# Side-chain recognition between a nanobody and a PemK-like protein

Target, a PemK-like protein: MMKPSSWEIWDAKVAFEDDPHTLKRRPVLVISPKDIFILSLKITSHEPRKMYPGEYQIKKWREAGLNKPSTVRCSKRLNLIESDFIKKRGKLQVIDMIEVRNILHEIKSKKL

Starting nanobody, numbered sequentially along the chain: QVQLQESGGGLVMTGGSLRLSCAVSGRISNIRHFAWFRQAPGKEREFVSGMSSFFGYTYSADSVKDRFTISRDKTKNTVYLQMNSLKPEDTAVYYCAAGGSQTIDEGFRPSGYRYWGQGTQVTVSS

Folding the sequences together gives this model.
């Protein structure tokens, strides 16, 4: 029985926003049963990428088991089942946990 | 293919209680959430209460959050809505729904649900 633990990063089958019937392998951050968030890999193009509210760029991404700089999208919570999880990548480092927790507090205080 | 069959609706006095049941059959392996919606005459179908299928956390509309409780008995494959302190404003057809959406936000909208029951009438009298 595969059960993600708090602050772990996993590969999971996640649907595209523009095609909800197509599942792709994407990294996700699990904080709690109701706080599971998609990670977006940083685009390496020359175009700057602006940060939307509720986004956090992971500082210690390599130590967390990611291959590229990645951003947590804290404003969009996922609803996953056991079969969606594929493989554990690693765990967020404490410096990044603190920042994500602060963003989640800000989001909840403004109402969802 | 998932089939949903509601039961337990009826006439109840203001302040009373009622428990709705939703029998779930078929292949539920890809179902990620269950919910109750309701529709009063002349109004759009609105979210009442929902739950995640794997982790089991629940959420409810503000208007019912301290009066209605969604639950599930996996052994009986049945989803319930316990409705307490009923008000005339709760009068509606109540629908059970199941879906595979992977986002919490879609769990609040009818578009996040692929499967629906036929509905059961709840009427709350003065």
């Amino acid at each position: 029985m595969m059960k993600p633990s708090s602050w772990e990063i996993w590969d999971a089958k996640v649907a595209f926003e523009d095609d909800p019937h197509t599942l792709k392998r994407r990294p996700v951050l699990v904080i709690s049963p109701k706080d599971i968030f998609i990670l977006s890999l940083k685009i390496t193009s020359h175009e700057p990428r602006k940060m939307y509210p509720g986004e956090y760029q992971i500082k210690k991404w390599r130590e967390a088991g990611l291959n590229k700089p990645s951003t947590v999208r804290c404003s969009k919570r996922l609803n996953l089942i056991e079969s969606d999880f594929i493989k554990k990548r690693g765990k967020l480092q404490v410096i990044d946990m603190i920042e994500v927790r602060n963003i989640l507090h800000e989001i909840k205080s403004k109402k969802l | 293919q998932v089939q949903l069959q509601e039961s337990g609706g009826g006439l109840v006095m203001t302040g009373g209680s009622l428990r709705l049941s939703c029998a779930v059959s078929g292949r539920i392996s890809n179902i990620r959430h269950f919910a109750w919606f309701r529709q009063a005459p002349g109004k759009e179908r609105e979210f009442v209460s929902g739950m995640s299928s794997f982790f089991g956390y629940t959420y409810s509309a503000d208007s019912v959050k301290d009066r209605f409780t969604i639950s599930r008995d996996k052994t009986k494959n049945t989803v319930y809505l316990q409705m307490n302190s009923l008000k005339p404003e709760d009068t509606a057809v109540y629908y059970c729904a199941a879906g595979g959406s992977q986002t919490i936000d879609e769990g609040f909208r009818p578009s996040g649900y692929r499967y629906w029951g036929q509905g059961t009438q709840v009427t709350v009298s003065s």

All complexes described here were modelled, and the binding outcomes are predictions drawn from them rather than measurements.

1. The first candidate carried R32W/F54N/Q102S/I104R. In the nanobody, R32 formed a salt bridge with target D84, and F54 lay against target I81 and E82. Q102 hydrogen-bonded to target K13, A15, N79 and D84, while I104 rested along target residues 77–79. The modelled interaction became much weaker, and no reliable pose emerged. Disturbing four contact points together probably left little to hold the nanobody in place.

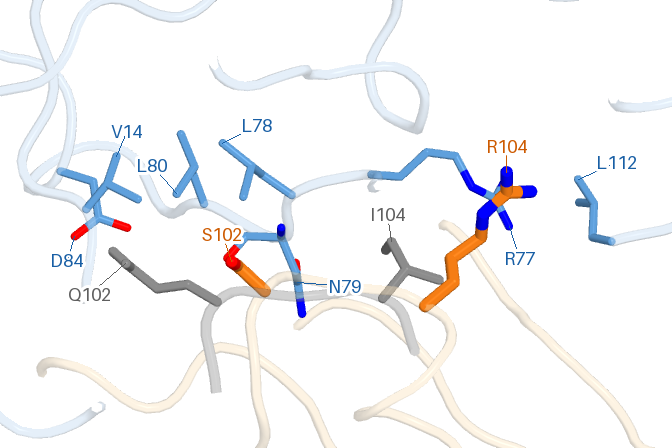
Q102S/I104R laid onto the starting pose near target R77, N79 and D84, with old side chains gray, new ones orange and target residues blue. Dashes in these pictures mark polar contacts in a single prediction; the text goes by what most predictions agree on, which may be fewer bonds.

2. S53G/I104V altered a CDR2 serine that grazed target I81 and the CDR3 isoleucine whose backbone paired with target R77. The modelled interaction weakened, and the pose was uncertain. Glycine may have loosened CDR2, though its effect could not be separated from that of the shorter valine. The starting design remained the current lead.

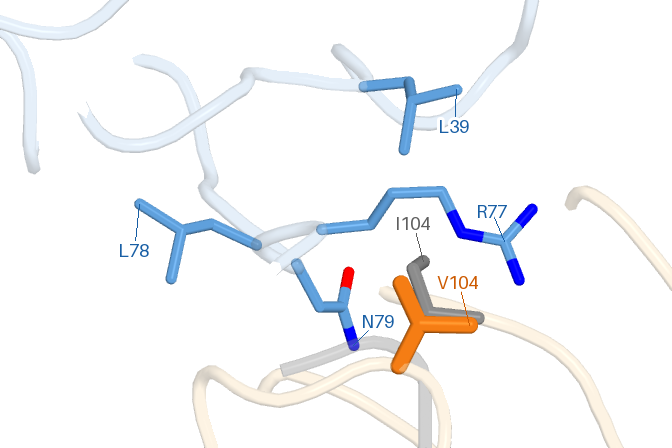
I104V beside target R77, L78 and N79.

3. H33F/Q102K replaced a CDR1 histidine at the edge of target N79 and the glutamine bonded to target D84 and nearby backbone. The modelled interaction grew much stronger, making this the current lead. F33 still only brushed target N79. K102 kept the backbone bond to that residue, lay against target A15 and L23, and hydrogen-bonded to the backbone of target P20. Nanobody D105 also gained a salt bridge to target R77. Lysine's hydrocarbon stem and polar tip plausibly suited this mixed surface, although neither substitution was tested alone.

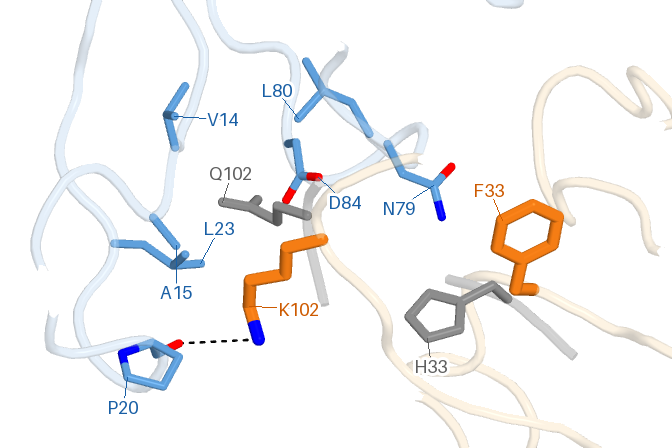
H33F/Q102K among target A15, P20, L23, N79 and D84.

4. S53N/F54S/S101A/I104V involved both CDR2 and CDR3. F54 now covered target P4, I81, E82 and F85, with S53 at the fringe, while S101 and I104 made backbone bonds to target N79 and R77, respectively. A much weaker modelled interaction followed, with no dependable pose. Exchanging a broad nonpolar ring for a small hydroxyl-bearing side chain was one likely cost.

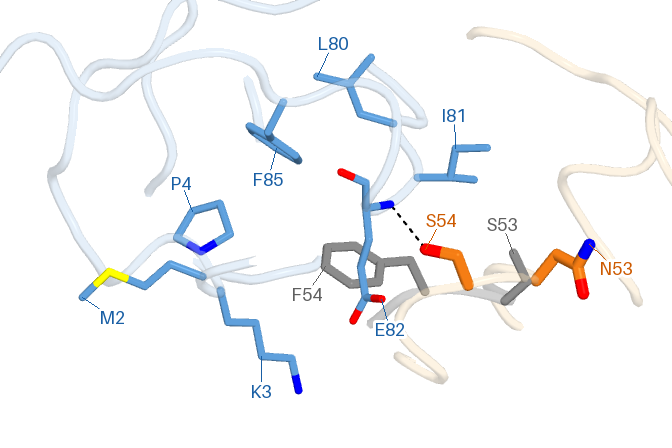
S53N/F54S near target P4, I81, E82 and F85.

5. F54W/F55N/T103A/F108I changed both CDR2 phenylalanines, of which F55 contacted target P4, P33, I36 and F85. T103 and F108 only skimmed target R77 and its surroundings. The modelled interaction weakened sharply, and the nanobody could not be placed with confidence. Tryptophan may have been too bulky, and asparagine too polar, for this largely hydrophobic patch.

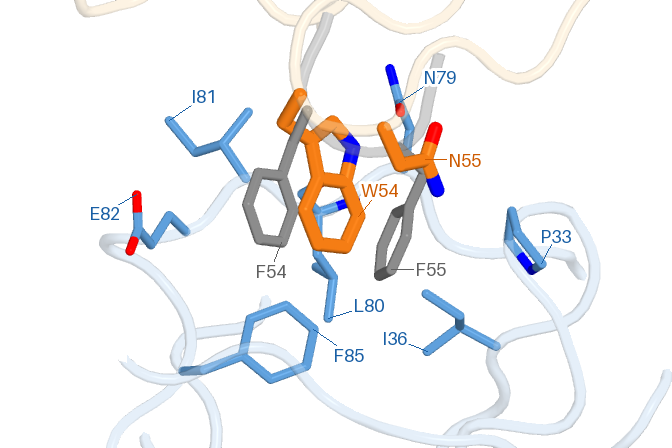
F54W/F55N laid onto the lead's pose near target P33, I36, I81 and F85.

6. I31L/F55M/D105L/F108Y replaced F55 on that same patch, D105 in its salt bridge with target R77, and two marginal residues beside target I81 and R77. The result was a far weaker modelled interaction without a settled pose. Methionine is nonpolar but lacks a ring's rigid face, and leucine cannot pair with arginine's charge, so either could have contributed.

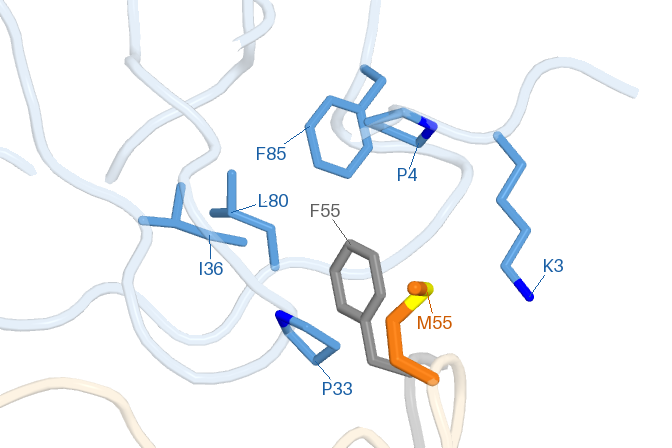
F55M laid onto the lead's pose near target P4, P33, I36 and F85.

7. F34M/D105T combined a change at nanobody F34, which had no persistent target contact, with one at the partner of target R77. The modelled interaction became much weaker and the pose unreliable. Neutral threonine could not supply the ion pair, and methionine may have altered the internal packing that supports CDR1.

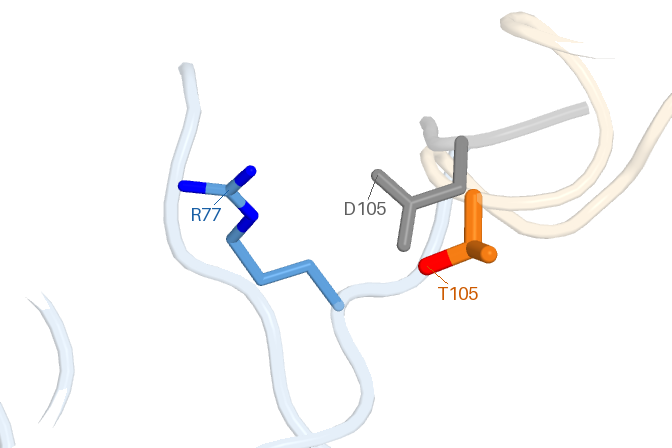
D105T beside target R77.

8. T103L/E106D altered two CDR3 residues, the first lightly touching target residues 77–79 and the second making no steady contact. The modelled interaction was greatly weakened. L103 reached target K76, and D106 stayed clear of the target. Nanobody F33 settled against target N79, while F55 lost target P4. These small shifts did not explain so large a decline.

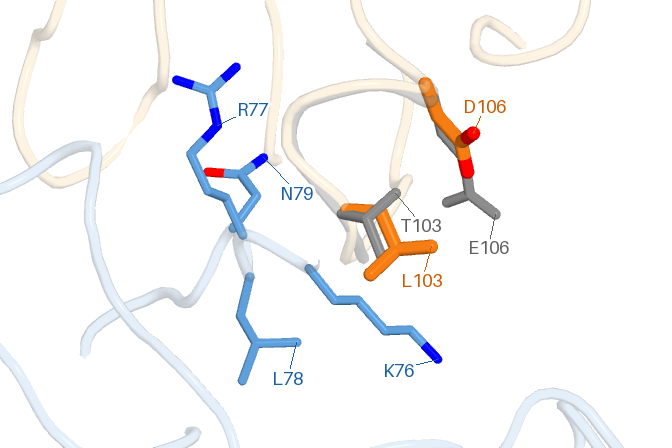
T103L/E106D near target K76, R77, L78 and N79.

9. R32L/K102G replaced two long, basic side chains. R32 bonded to target N79 and D84 and lay against target I81, while K102 reached target A15, P20 and L23. The modelled interaction fell off steeply, leaving no trustworthy pose. Leucine offered no charge for target D84 and glycine no side chain for packing, probably compromising two anchors at once.

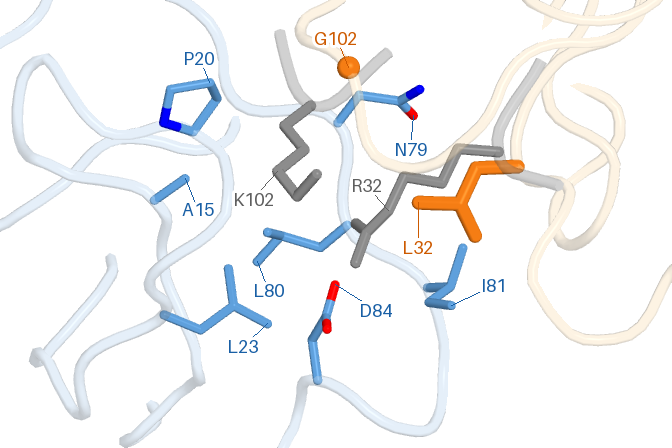
R32L/K102G laid onto the lead's pose near target A15, L23, N79 and D84.

10. T103D/I104V changed adjacent residues along target residues 77–79, where T103 made glancing contact and I104 both packed and paired its backbone. The modelled interaction came out much weaker. D103 only grazed target R77. V104 contacted all three residues but lacked the backbone bond, and nanobody K102 gained a salt bridge to target D84. The loop may have shifted out of register, at a cost the new ion pair did not repay.

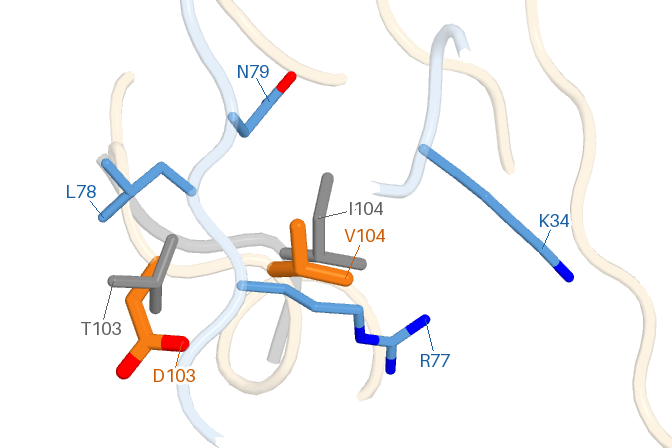
T103D/I104V beside target R77, L78 and N79.

11. R32H/F33L/Y57W/S101Y altered three residues around target N79, including the arginine paired with target D84, along with Y57, which rested on target P33 and K34. A large loss of strength in the modelled interaction followed, and the pose was unresolved. Histidine is shorter than arginine and usually uncharged, and tyrosine at 101 may have crowded a close backbone contact.

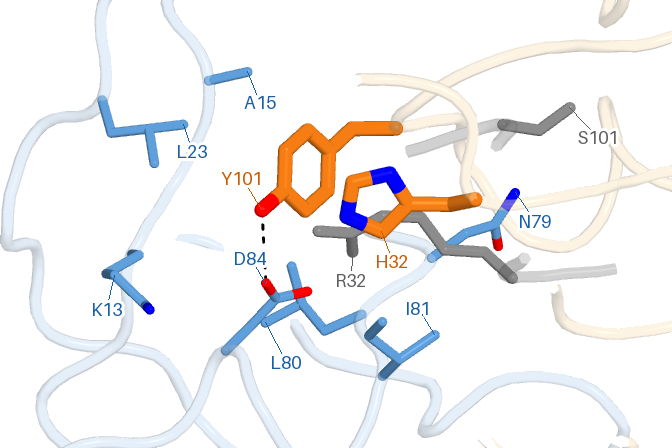
R32H/S101Y near target N79, I81 and D84.

12. Y57I/D105T replaced the tyrosine on target P33 and K34 and the aspartate paired with target R77. The modelled interaction got weaker. I57 retained both of tyrosine's partners, but T105 made no lasting contact, and nanobody F55 lost target P4. The missing salt bridge was a plausible cause, consistent with candidates 6 and 7.

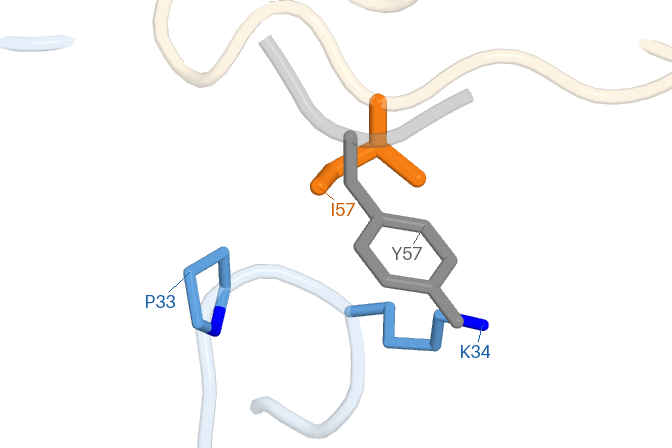
Y57I against target P33 and K34.

13. S101G/T103L/P110E/G112A lay wholly within CDR3. S101 bonded through its backbone to target N79, T103 skimmed target residues 77–79, and P110 and G112 had no steady contacts. The modelled interaction strengthened, and this candidate became the current lead. G101 kept the backbone bond, L103 lay against target L78, and E110 and A112 remained off the interface. Nanobody F33 and I104 gained packing with target N79 and K34, respectively. Because L103 had met a different partner in the much weaker candidate 8, any benefit probably depended on the surrounding loop.

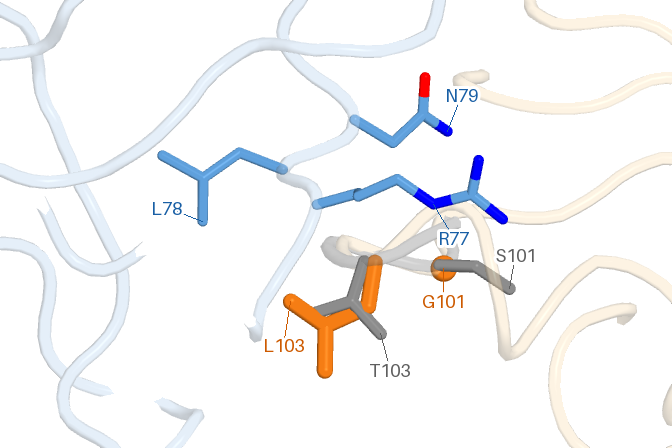
S101G/T103L beside target R77, L78 and N79.

14. N30L/F54D/F55S/Y57I changed a residue bordering target I81 and all three CDR2 aromatics, which together spanned target K3, P4, P33, K34, I36, I81, E82 and F85. The modelled interaction was far weaker, with no credible pose. Much nonpolar contact was presumably lost, and aspartate at 54 may have been repelled by target E82.

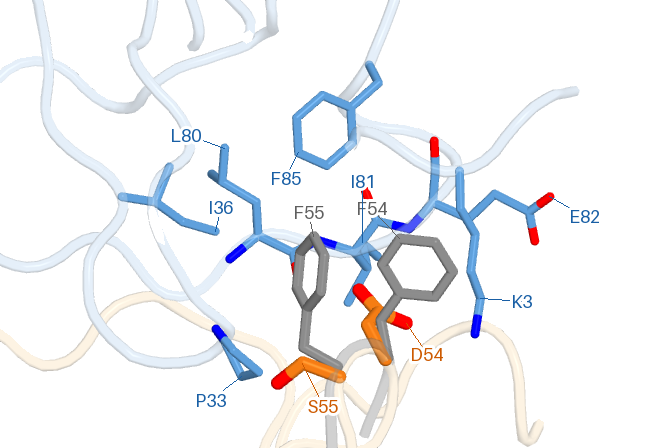
F54D/F55S laid onto the lead's pose near target P33, I36, I81, E82 and F85.

15. F33Q/G101S altered two neighbours of target N79, one touching it by its ring and the other by a backbone bond. The modelled interaction weakened considerably. S101 preserved that bond, but Q33 made only faint contact. Nanobody R32 lost one bond to target N79, and F54 lost target K3. Since serine had served at 101 in earlier leads, the missing ring was the likelier cause, though this was not isolated.

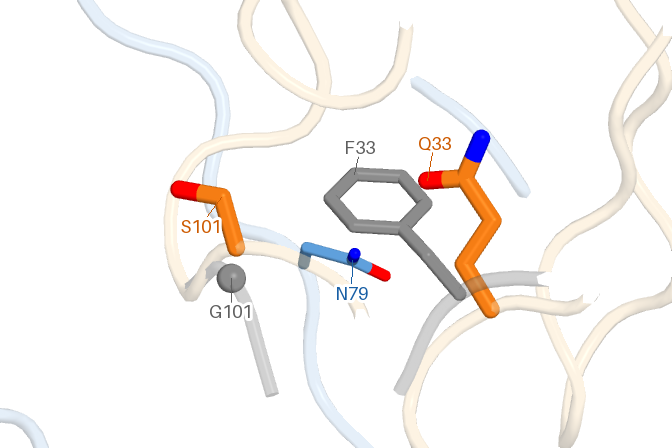
F33Q/G101S around target N79.

16. F54I/I104M replaced the ring contacting target K3, P4, I81, E82 and F85 and the isoleucine against target K34, R77 and N79. The modelled interaction became much weaker, and no pose was well supported. Both replacements were hydrophobic, suggesting that shape also mattered at one or both sites.

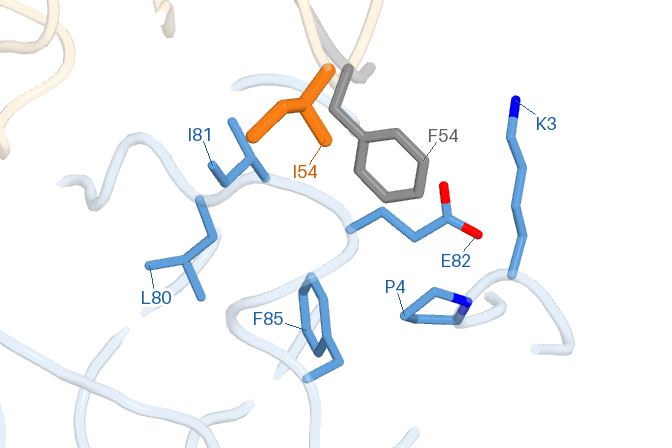
F54I laid onto the lead's pose near target P4, I81, E82 and F85.

17. R32V/I104T substituted the partner of target D84 and the isoleucine lying along target R77 and N79. Again the modelled interaction weakened greatly, without a reliable placement. Valine could not form the salt bridge, and threonine offered less nonpolar surface than isoleucine, so both may have contributed.

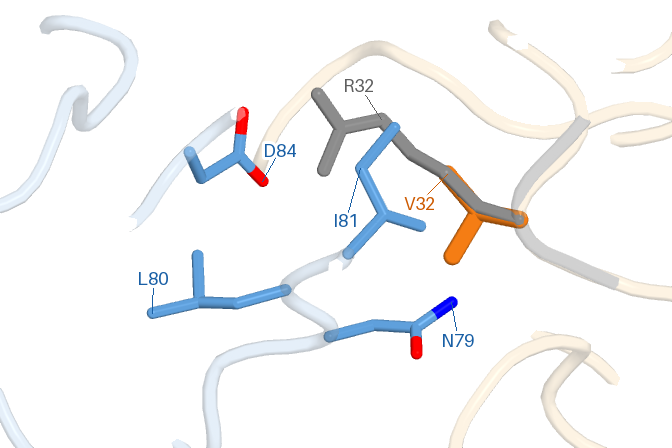
R32V laid onto the lead's pose near target N79, I81 and D84.

18. Y57D/G101N/K102D/D105Y changed the contact with target P33 and K34, two residues backbone-bonded to target N79, and the partner of target R77. The modelled interaction ended up much weaker and the pose indeterminate. A short carboxylate at 102 probably matched target A15 and L23 poorly, and tyrosine at 105 carried no charge for the salt bridge.

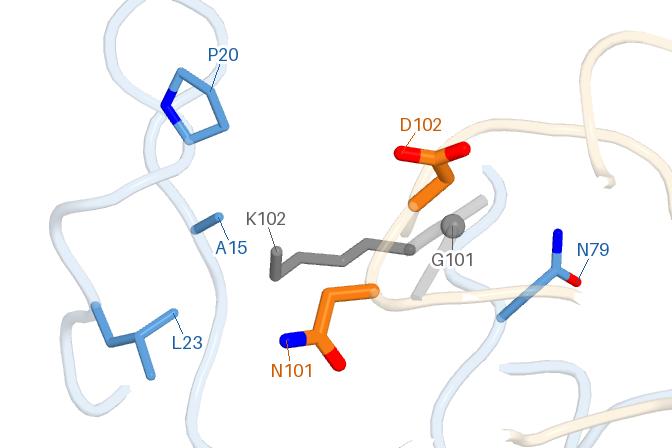
G101N/K102D near target A15, P20, L23 and N79.

Candidate 13 was the best design overall, with a confidently modelled interface and a predicted interaction much stronger than the starting nanobody's. It carried H33F/S101G/Q102K/T103L/P110E/G112A.

Final sequence: QVQLQESGGGLVMTGGSLRLSCAVSGRISNIRFFAWFRQAPGKEREFVSGMSSFFGYTYSADSVKDRFTISRDKTKNTVYLQMNSLKPEDTAVYYCAAGGGKLIDEGFRESAYRYWGQGTQVTVSS

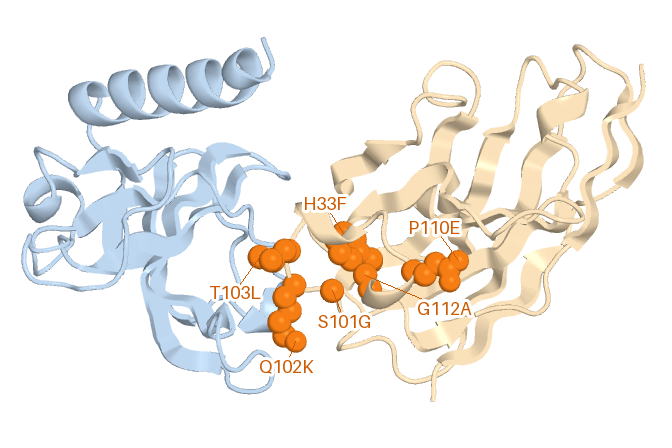
The final complex, with the target pale blue, the nanobody pale orange and side chains differing from the start shown as orange spheres.

The predictions favored a binder that gripped target residues 77–79 through backbone hydrogen bonds from nanobody positions 32, 101, 102 and 104. Around this core they favored a small residue at 101, isoleucine at 104, phenylalanine at 33 against target N79, and lysine at 102 across target A15 and L23. Leucine at 103 appeared useful only in a suitable loop context. Two ion pairs flanked the core, nanobody R32 with target D84 and nanobody D105 with target R77. Phenylalanines at 54 and 55 covered the patch formed by target P4, P33, I36, I81 and F85, with nanobody Y57 alongside on target P33 and K34.

The predictions disfavored removing either charge, exchanging the CDR2 phenylalanines for polar or differently shaped side chains, and replacing I104 even conservatively. Because every candidate combined several substitutions, these preferences remained inferences about the individual positions.